Sequence changes in a minibinder against a Bipolaris Ecp2 effector-like protein

The target is an Ecp2 effector protein-like domain-containing protein from Bipolaris.

Target sequence: MRFSTPVIVASLAASAVAAPTSPAPRSMLEKRLNYCGATTFINNSSGGSPWIADCQTLFDRIAGDGSWFVEPQQKRIASWGTCEFGARTVNNVITTIGNEDVRDLTRDAIARFAWQGRVGASGIVDCGPQQNVKVWWGVYHT

Starting minibinder sequence: QLLLKFSLKEILDIFRKYLKEQGYSDEEIEKYVKKFKSNGHIFQELLVELGGEPTEEKLVEAFAKFVKAVQ

Backbone model:
């Protein structure tokens, strides 16, 4: 039994994006940019790690984007210069990671693991509408 | 969880077929596929709302709602 019980969902509504945040109907164009919750952190900083400046630019540039599918196969979610944020699901499932999830993880990785102007990080984060799909994420050199 | 029976490639193949059957041009299909890849959270919420087993029929129902949501 793999499907979770119902979440609070807006009914399919007209294309307007300014729907209320309550259970009332809202536009399906309203994006939820944060679809992950708790994460672990592993320090991977090394001389092969990306420059923090590139990771900060990656953070700045992905503001306002939607989400990405995450698959069992490792894939690039976003990158800039030497810095790549990538992810895979731990199990044979797919899920999504949102704009603010990637930003939060990248920012927190920098804050935790900055080393000699570089940063390397990884962890396992719970993602998806019910935050029950484990995603192995990383910040690493392109 | 919800999508164990289908890889993303399989879901995209079915989505492209659905769009073709609805009469969209190749250009329009690629536009919607791009929107789908960047808005997976909408699609997942639609699948949860529909409930039941993750069959191809459920995927197609969710695709129809997704297209209306991102027009």
């Amino acid at each position: 039994m793999r499907f979770s019980t119902p979440v609070i969902v807006a009914s399919l509504a007209a294309s307007a994006v300014a729907a209320p945040t309550s259970p009332a109907p809202r536009s399906m164009l309203e994006k939820r940019l944060n679809y992950c919750g708790a994460t672990t952190f592993i320090n991977n900083s090394s001389g092969g790690s990306p420059w923090i400046a590139d990771c900060q630019t990656l953070f700045d540039r992905i503001a306002g984007d939607g989400s990405w599918f995450v698959e069992p196969q490792q894939k690039r979610i976003a990158s800039w210069g030497t810095c790549e944020f990538g992810a895979r699901t731990v199990n044979n499932v797919i899920t999504t990671i949102g704009n603010e999830d990637v930003r939060d993880l990248t920012r927190d990785a920098i804050a935790r693991f900055a080393w000699q102007g570089r940063v390397g990080a990884s962890g396992i984060v719970d993602c998806g509408p019910q935050q029950n799909v484990k995603v192995w994420w990383g910040v690493y050199h392109t | 969880q919800l999508l164990l029976k289908f890889s993303l490639k399989e879901i995209l193949d079915i989505f492209r077929k659905y769009l073709k059957e609805q009469g969209y041009s190749d250009e329009e299909i690629e536009k919607y596929v791009k929107k789908f890849k960047s808005n997976g959270h909408i699609f997942q919420e639609l699948l949860v709302e529909l409930g039941g087993e993750p069959t191809e029929e459920k995927l197609v129902e969710a695709f129809a709602k997704f297209v209306k949501a991102v027009q």

The structures and the effects of all changes are computed predictions, not measurements.

The p.Ser38Arg mutant is predicted to bind the target far better than the starting design. Ser38, in the binder's second helix, makes a backbone-to-backbone hydrogen bond with target Ser67. Arginine keeps that bond, lies against target Gly66 and Trp68, and hydrogen-bonds to target Asn99 and the Ser67 backbone. The binder shifts, and its Glu45 loses contact with target Tyr35. A long side chain tipped with hydrogen-bond donors probably reaches partners that serine cannot. This mutant becomes the best design so far, and subsequent changes are made on it and compared with it.

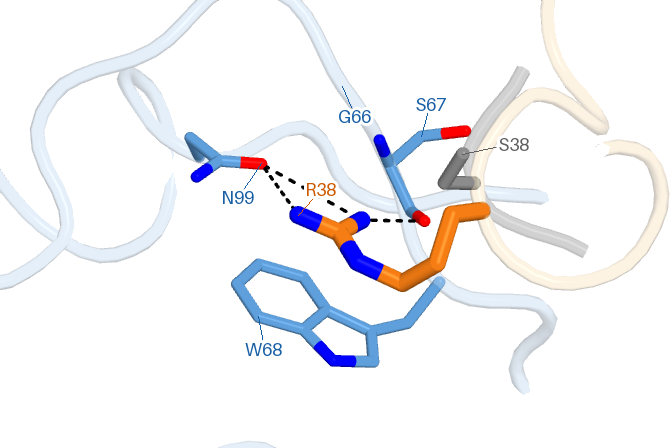
The p.Ser38Arg change, with the old side chain in gray, the new one in orange and target Gly66, Ser67, Trp68 and Asn99 in blue. Dashes in these pictures mark polar contacts in a single prediction; a bond that most other predictions lack is treated as absent in the text.

The p.Phe6Ile change in the binder's N-terminal loop is predicted to disfavor binding. Both the aromatic ring and the smaller, branched isoleucine only graze target Ile94, so the contacts do not explain the decline.

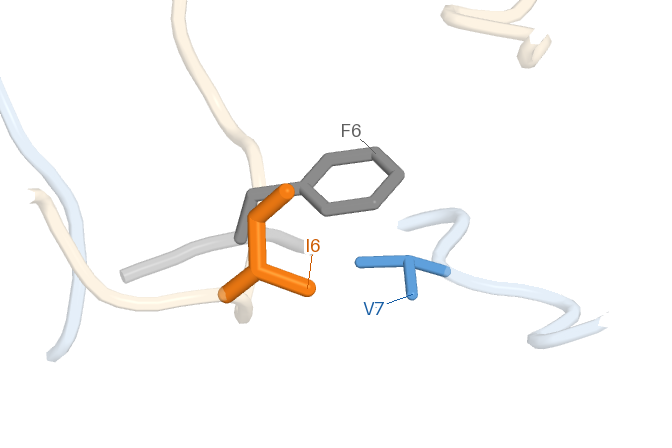
The p.Phe6Ile change with target Val7, the earlier binder overlaid on the new pose.

With p.Leu3Lys, the binder is expected to hold the target far less firmly. In the best design so far, the binder's loop residue Leu3 has no consistent target contact, and lysine just brushes target Val93. Farther away, binder Arg38 loses target Gly66 and Asn99 while gaining a backbone hydrogen bond to Ser67, and binder His41 trades target Gly66 for Leu33. These indirect losses may matter more than the lysine's own contact.

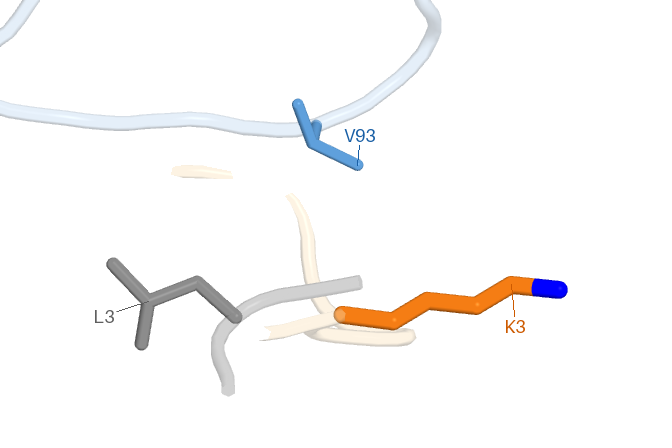
The p.Leu3Lys change with target Val93, the earlier binder overlaid on the new pose.

Together, p.Leu3Lys and p.Phe6Ile are expected to make binding weaker. The binder shifts, but its residue 3 still has no lasting partner and its residue 6 still only skims target Ile94. The penalty is smaller than for p.Leu3Lys alone, for reasons the contacts leave unclear.

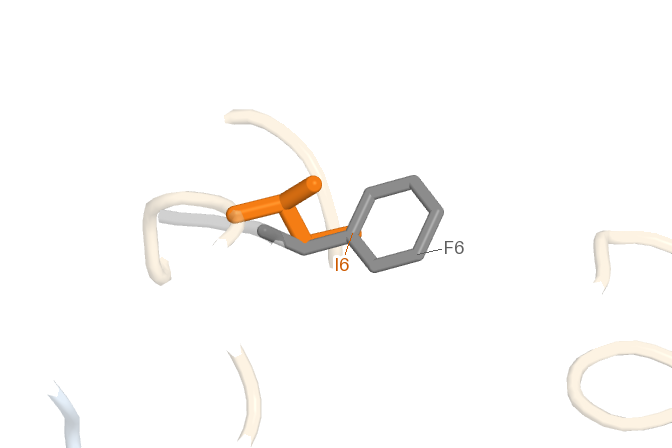
The p.Phe6Ile change in the double mutant, with no target residue close enough to draw.

For p.Gly40Ser with p.Glu45Trp, both in the second helix, the predicted effect is weaker binding. Serine keeps the glycine's backbone hydrogen bond to target Ser67, adds bonds to target Ser67 and Thr96, and both touches target Trp68 and Phe69 and bonds to their backbone. Tryptophan extends the glutamate's contact with target Pro129 to Arg26 and Tyr35. Binder Ile42 and Phe43 also gain contacts, but binder Arg38 loses target Gly66 and binder Gln44 loses its hydrogen bonds to target Thr96. The added contacts apparently fail to repay the disturbance.

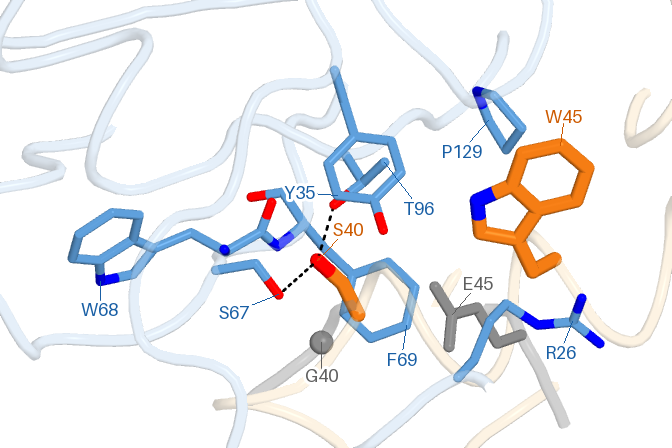
The p.Gly40Ser and p.Glu45Trp changes with target Arg26, Tyr35, Ser67, Trp68, Phe69, Thr96 and Pro129.

The mutant carrying p.Gln1Met and p.Glu45Gln is predicted to bind far worse. At the binder's N terminus, methionine replaces a hydrogen bond to target Asn132 with glancing contacts at target Pro129 and Gln130. In the second helix, the uncharged glutamine keeps only a trace of the glutamate's contact with target Pro129. Binder Arg38 also loses target Gly66 and Asn99. Neither change is tested alone, so the cost cannot be divided between them.

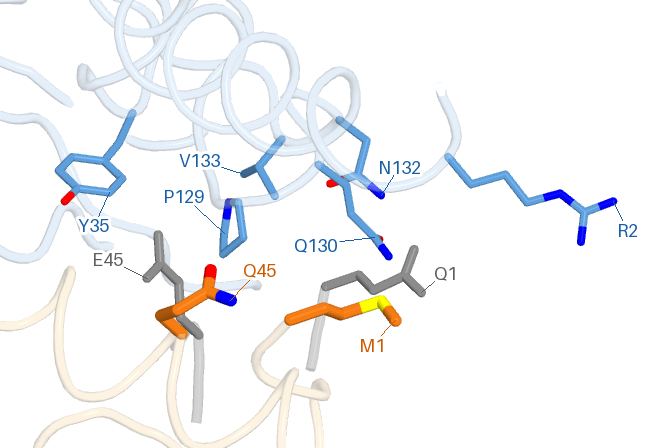
The p.Gln1Met and p.Glu45Gln changes with target Arg2, Tyr35, Pro129, Gln130, Asn132 and Val133.

Together, p.Gly40Thr and p.His41Glu within the binding region are predicted to disfavor binding strongly. Both original residues hydrogen-bond to target Ser67, and the histidine also rests against target Tyr35 and Gly66. The mutant cannot be placed reliably on the target. Crowding by the branched threonine, replacement of the ring by a negative charge, or both could be responsible.

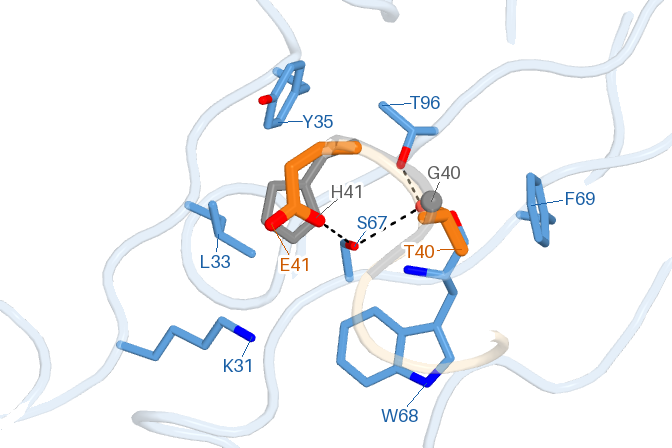
The p.Gly40Thr and p.His41Glu changes with target Lys31, Leu33, Tyr35, Ser67, Trp68, Phe69 and Thr96.

With p.Lys35Val, the modelled binder holds the target less firmly. Neither residue at this second-helix position contacts the target consistently, although binder Arg38 loses its contact with target Gly66. Valine suits helices less well than lysine and might unsettle the segment that presents the arginine.

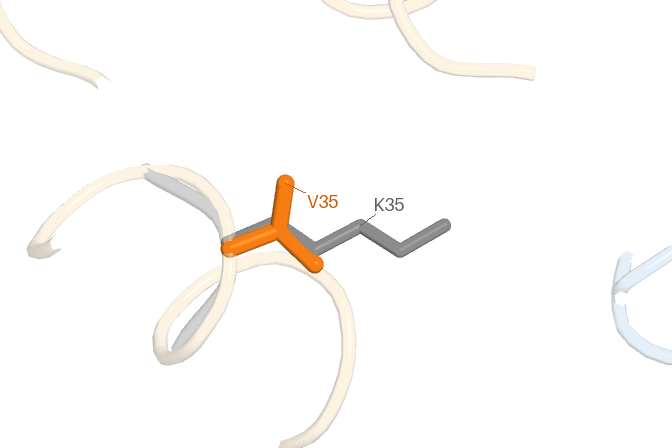
The p.Lys35Val change, with the earlier binder overlaid on the new pose and no target residue close enough to draw.

There is reason to expect that p.Ser7Trp makes binding much weaker. Binder Ser7 lies in the loop just before the first helix and has no regular target partner. With tryptophan there, no dependable arrangement of the complex emerges, so contacts cannot account for the loss. The serine may instead help to shape the binder itself.

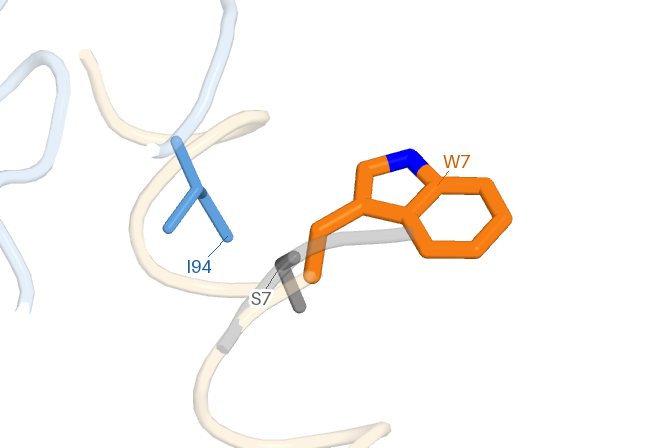
The p.Ser7Trp change with target Ile94, the mutant overlaid on the earlier design's pose.

The predicted effect of p.His41Phe is that binding gets much weaker. In the binder's second helix, His41 touches target Tyr35, Gly66 and Ser67 and bonds to Ser67 through both backbone and side chain. Phenylalanine stays beside target Tyr35 but otherwise meets Arg32, Gly128 and Pro129, and the hydrogen bonds disappear. A ring without polar atoms appears insufficient here.

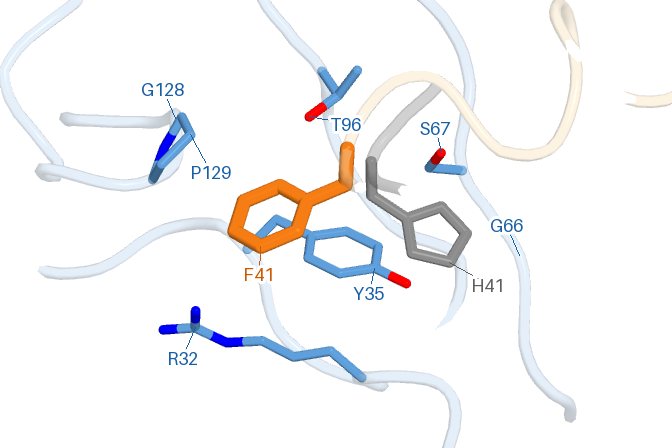
The p.His41Phe change with target Arg32, Tyr35, Gly66, Ser67, Thr96, Gly128 and Pro129.

The p.Glu45Trp single mutant is predicted to bind worse. Tryptophan leans on target Pro129 as glutamate does, but the binder moves. Its Arg38 and His41 both lose target Gly66, and Arg38 exchanges its bond to target Asn99 for bonds to target Asp65 and Ser67. The bulky ring may displace the second helix, and this result suggests that it contributes to the decline seen alongside p.Gly40Ser.

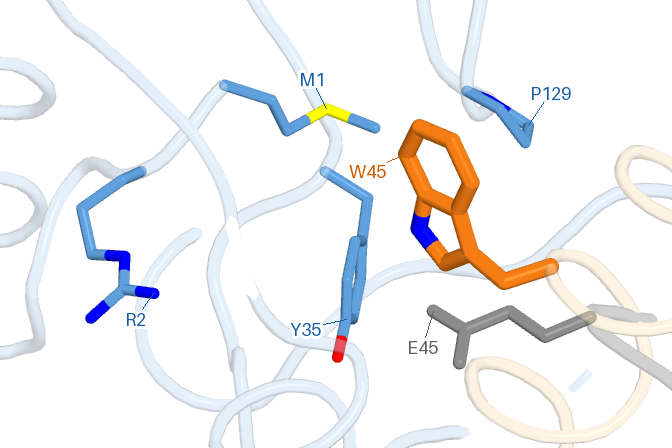
The p.Glu45Trp change with target Met1, Arg2, Tyr35 and Pro129.

The p.His41Gln change within the binding region is computed to disfavor binding greatly. Glutamine preserves the contact with target Tyr35 and the hydrogen bonds to target Ser67, and adds a bond to the target Asp65 backbone. However, contact with target Gly66 is lost and the binder shifts. Taken with the phenylalanine result, this suggests that the site needs histidine's combination of a compact ring and polar atoms.

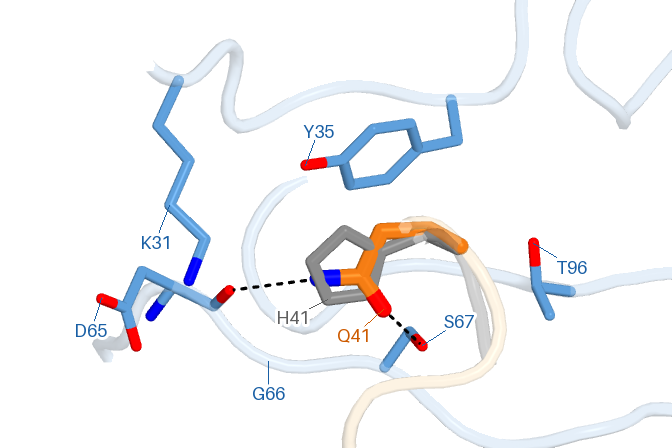
The p.His41Gln change with target Lys31, Tyr35, Asp65, Gly66, Ser67 and Thr96.

With p.Ser7Asp, the binder is predicted to hold the target far less firmly. Neither residue engages the target steadily, and a new contact between binder Ile42 and target Met28 does not explain the drop. Since a small acid and a large aromatic both fare badly, serine may support a particular loop shape at the entrance to the first helix.

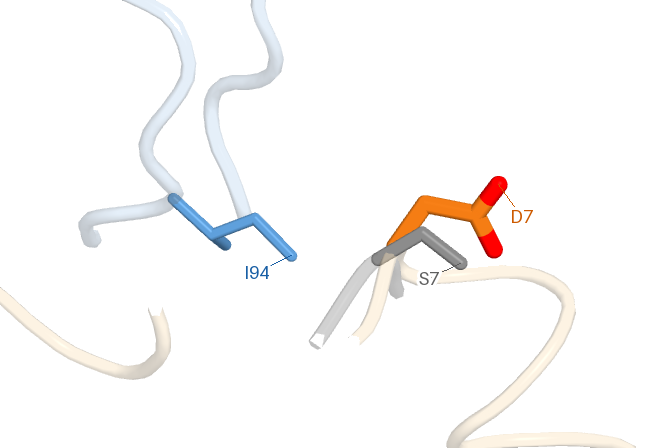
The p.Ser7Asp change with target Ile94.

There is reason to expect that p.Gly40Tyr makes binding much weaker. Binder Gly40 comes close enough to bond to target Ser67 through its backbone, whereas the tyrosine mutant has no trustworthy placement. There is probably no room for a large ring where the second helix meets this target strand.

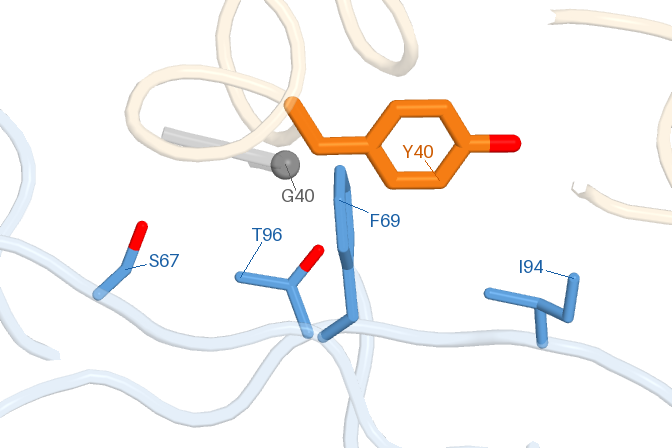
The p.Gly40Tyr change with target Ser67, Phe69, Ile94 and Thr96.

For p.Arg38Asp with p.Gly40Ser, the computed effect is weaker binding. The short, acidic aspartate retains backbone bonding to target Ser67 but lacks the arginine's contacts with target Gly66, Trp68 and Asn99. Serine again bonds to target Ser67, Trp68, Phe69 and Thr96, and binder Gln44 again loses its bonds to target Thr96. Removal of the arginine is a plausible cause, although the changes are not separated.

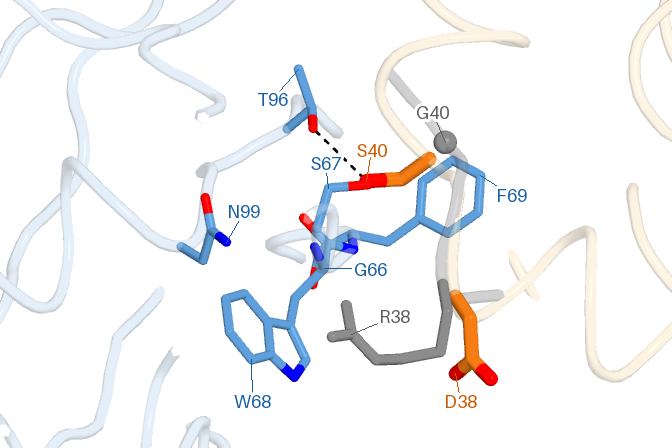
The p.Arg38Asp and p.Gly40Ser changes with target Gly66, Ser67, Trp68, Phe69, Thr96 and Asn99.

The mutant combining p.Leu8Phe and p.Gly40Pro is predicted to bind far worse. Leu8, in the binder's first helix, sits against target Phe69 and Glu71, and binder Gly40 bonds to target Ser67. The mutant's position is too uncertain to assign new contacts. Proline lacks a backbone amide hydrogen and can distort a helix, which makes it a suspect, but the phenylalanine may also contribute.

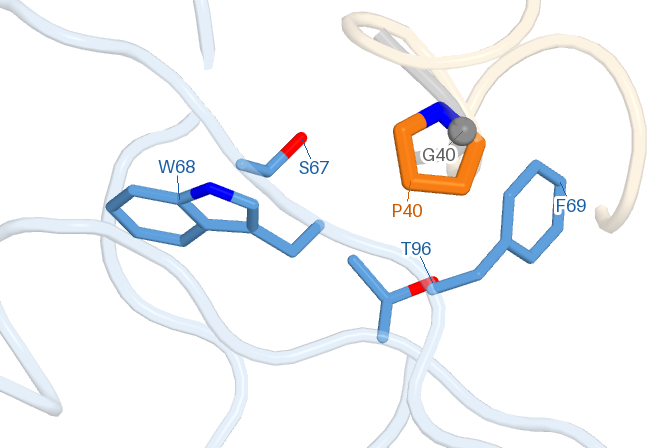
The p.Gly40Pro change with target Ser67, Trp68, Phe69 and Thr96.

Together, p.Phe6Ile and p.Gln44Met are predicted to favor binding strongly. Binder residue 6 still only grazes target Ile94. In the second helix, methionine keeps the glutamine's contact with target Pro129 while giving up target Thr95 and Thr96, hydrogen bonds included. At the N terminus, binder Gln1 settles against target Asn132, and the binder's Leu2 backbone bonds to target Gln130 and Asn132. Because p.Phe6Ile alone is unfavorable, the gain probably depends on methionine, by itself or in concert with isoleucine. Its flexible, nonpolar side chain may suit the proline ring. Both changes are carried forward with Arg38 as the best design so far.

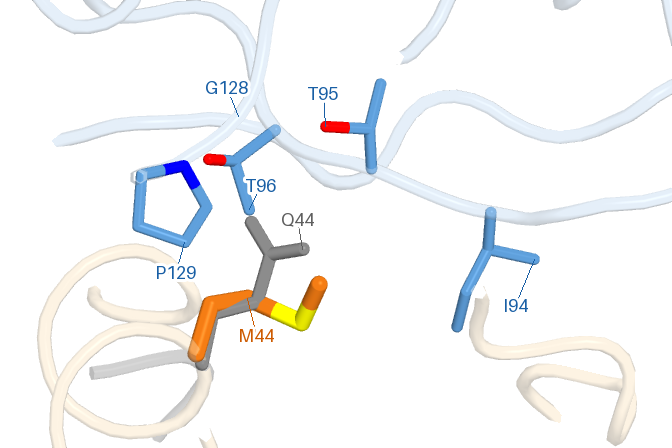
The p.Gln44Met change with target Ile94, Thr95, Thr96, Gly128 and Pro129.

With p.Gln1Leu, the binder is expected to hold the target about as firmly as this new best design so far. Leucine keeps the terminal contacts with target Gln130 and Asn132 but loses the hydrogen bond to Asn132, which therefore seems dispensable while the packing remains. The change is not retained.

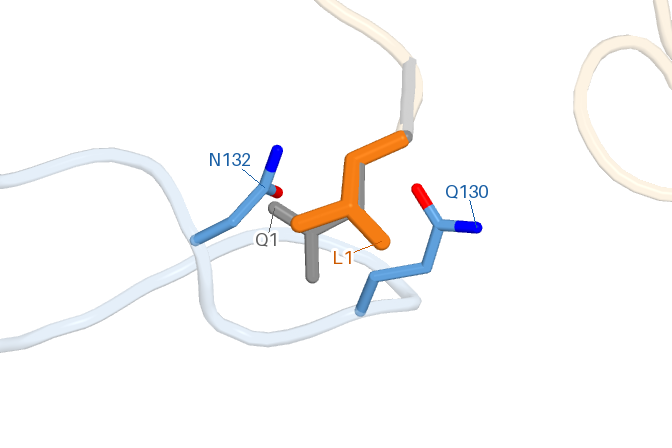
The p.Gln1Leu change with target Gln130 and Asn132.

There is reason to expect that p.Leu8Phe with p.Arg38Gln makes binding much weaker. Phenylalanine meets target Phe69 and Glu71 as leucine does. Glutamine keeps only the backbone bond with target Ser67, losing target Gly66, Trp68 and Asn99. Despite some new contacts elsewhere, binder His41 loses target Gly66 and a hydrogen bond to Tyr35, and binder Glu45 loses its salt bridge with target Arg32. The pattern points toward removal of the arginine, without ruling out a cost from phenylalanine.

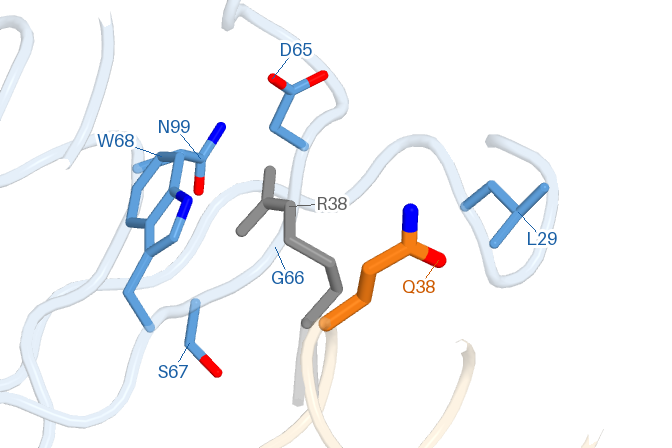
The p.Arg38Gln change with target Leu29, Asp65, Gly66, Ser67, Trp68 and Asn99.

The best design overall carries p.Phe6Ile, p.Ser38Arg and p.Gln44Met. It is predicted to bind far better than the starting design, and its interface is modelled with confidence.

Final sequence: QLLLKISLKEILDIFRKYLKEQGYSDEEIEKYVKKFKRNGHIFMELLVELGGEPTEEKLVEAFAKFVKAVQ

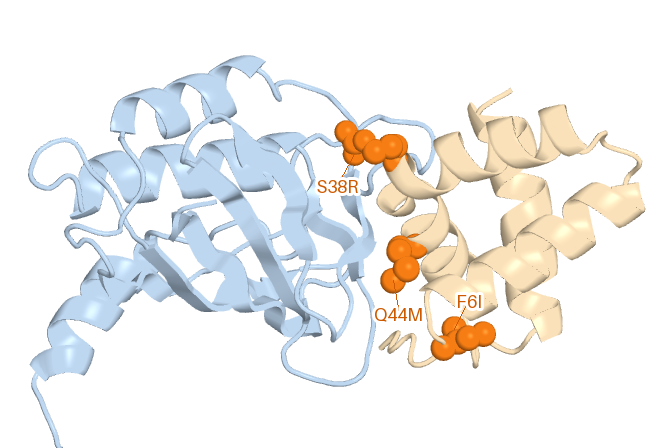
The whole final complex, with the target in pale blue, the binder in pale orange and the side chains introduced by p.Phe6Ile, p.Ser38Arg and p.Gln44Met as orange spheres.

The predictions favor a binder whose second helix fits closely against the target strand around Ser67. They prefer a long hydrogen-bond donor, arginine, at binder position 38 to reach target Gly66, Trp68 and Asn99, glycine at 40 for a close approach, and histidine at 41 to engage target Tyr35 and Ser67. Farther along, they favor nonpolar methionine at 44 against target Pro129, tested only alongside binder Ile6, and glutamate at 45 opposite target Arg32. Hydrophobic binder residues complete the modelled interface, with Leu3 and Leu4 on target Val93 and Ile94, and Leu8 and Phe36 on target Phe69. Binder position 1 accepts either glutamine or leucine.

The predictions argue against bulk at binder positions 40 and 45, against keeping only the ring or only the polarity of His41, and against shorter side chains at 38. They also disfavor lysine at binder position 3, valine at 35 and either replacement of Ser7, so a residue with little target contact should not be assumed free to change.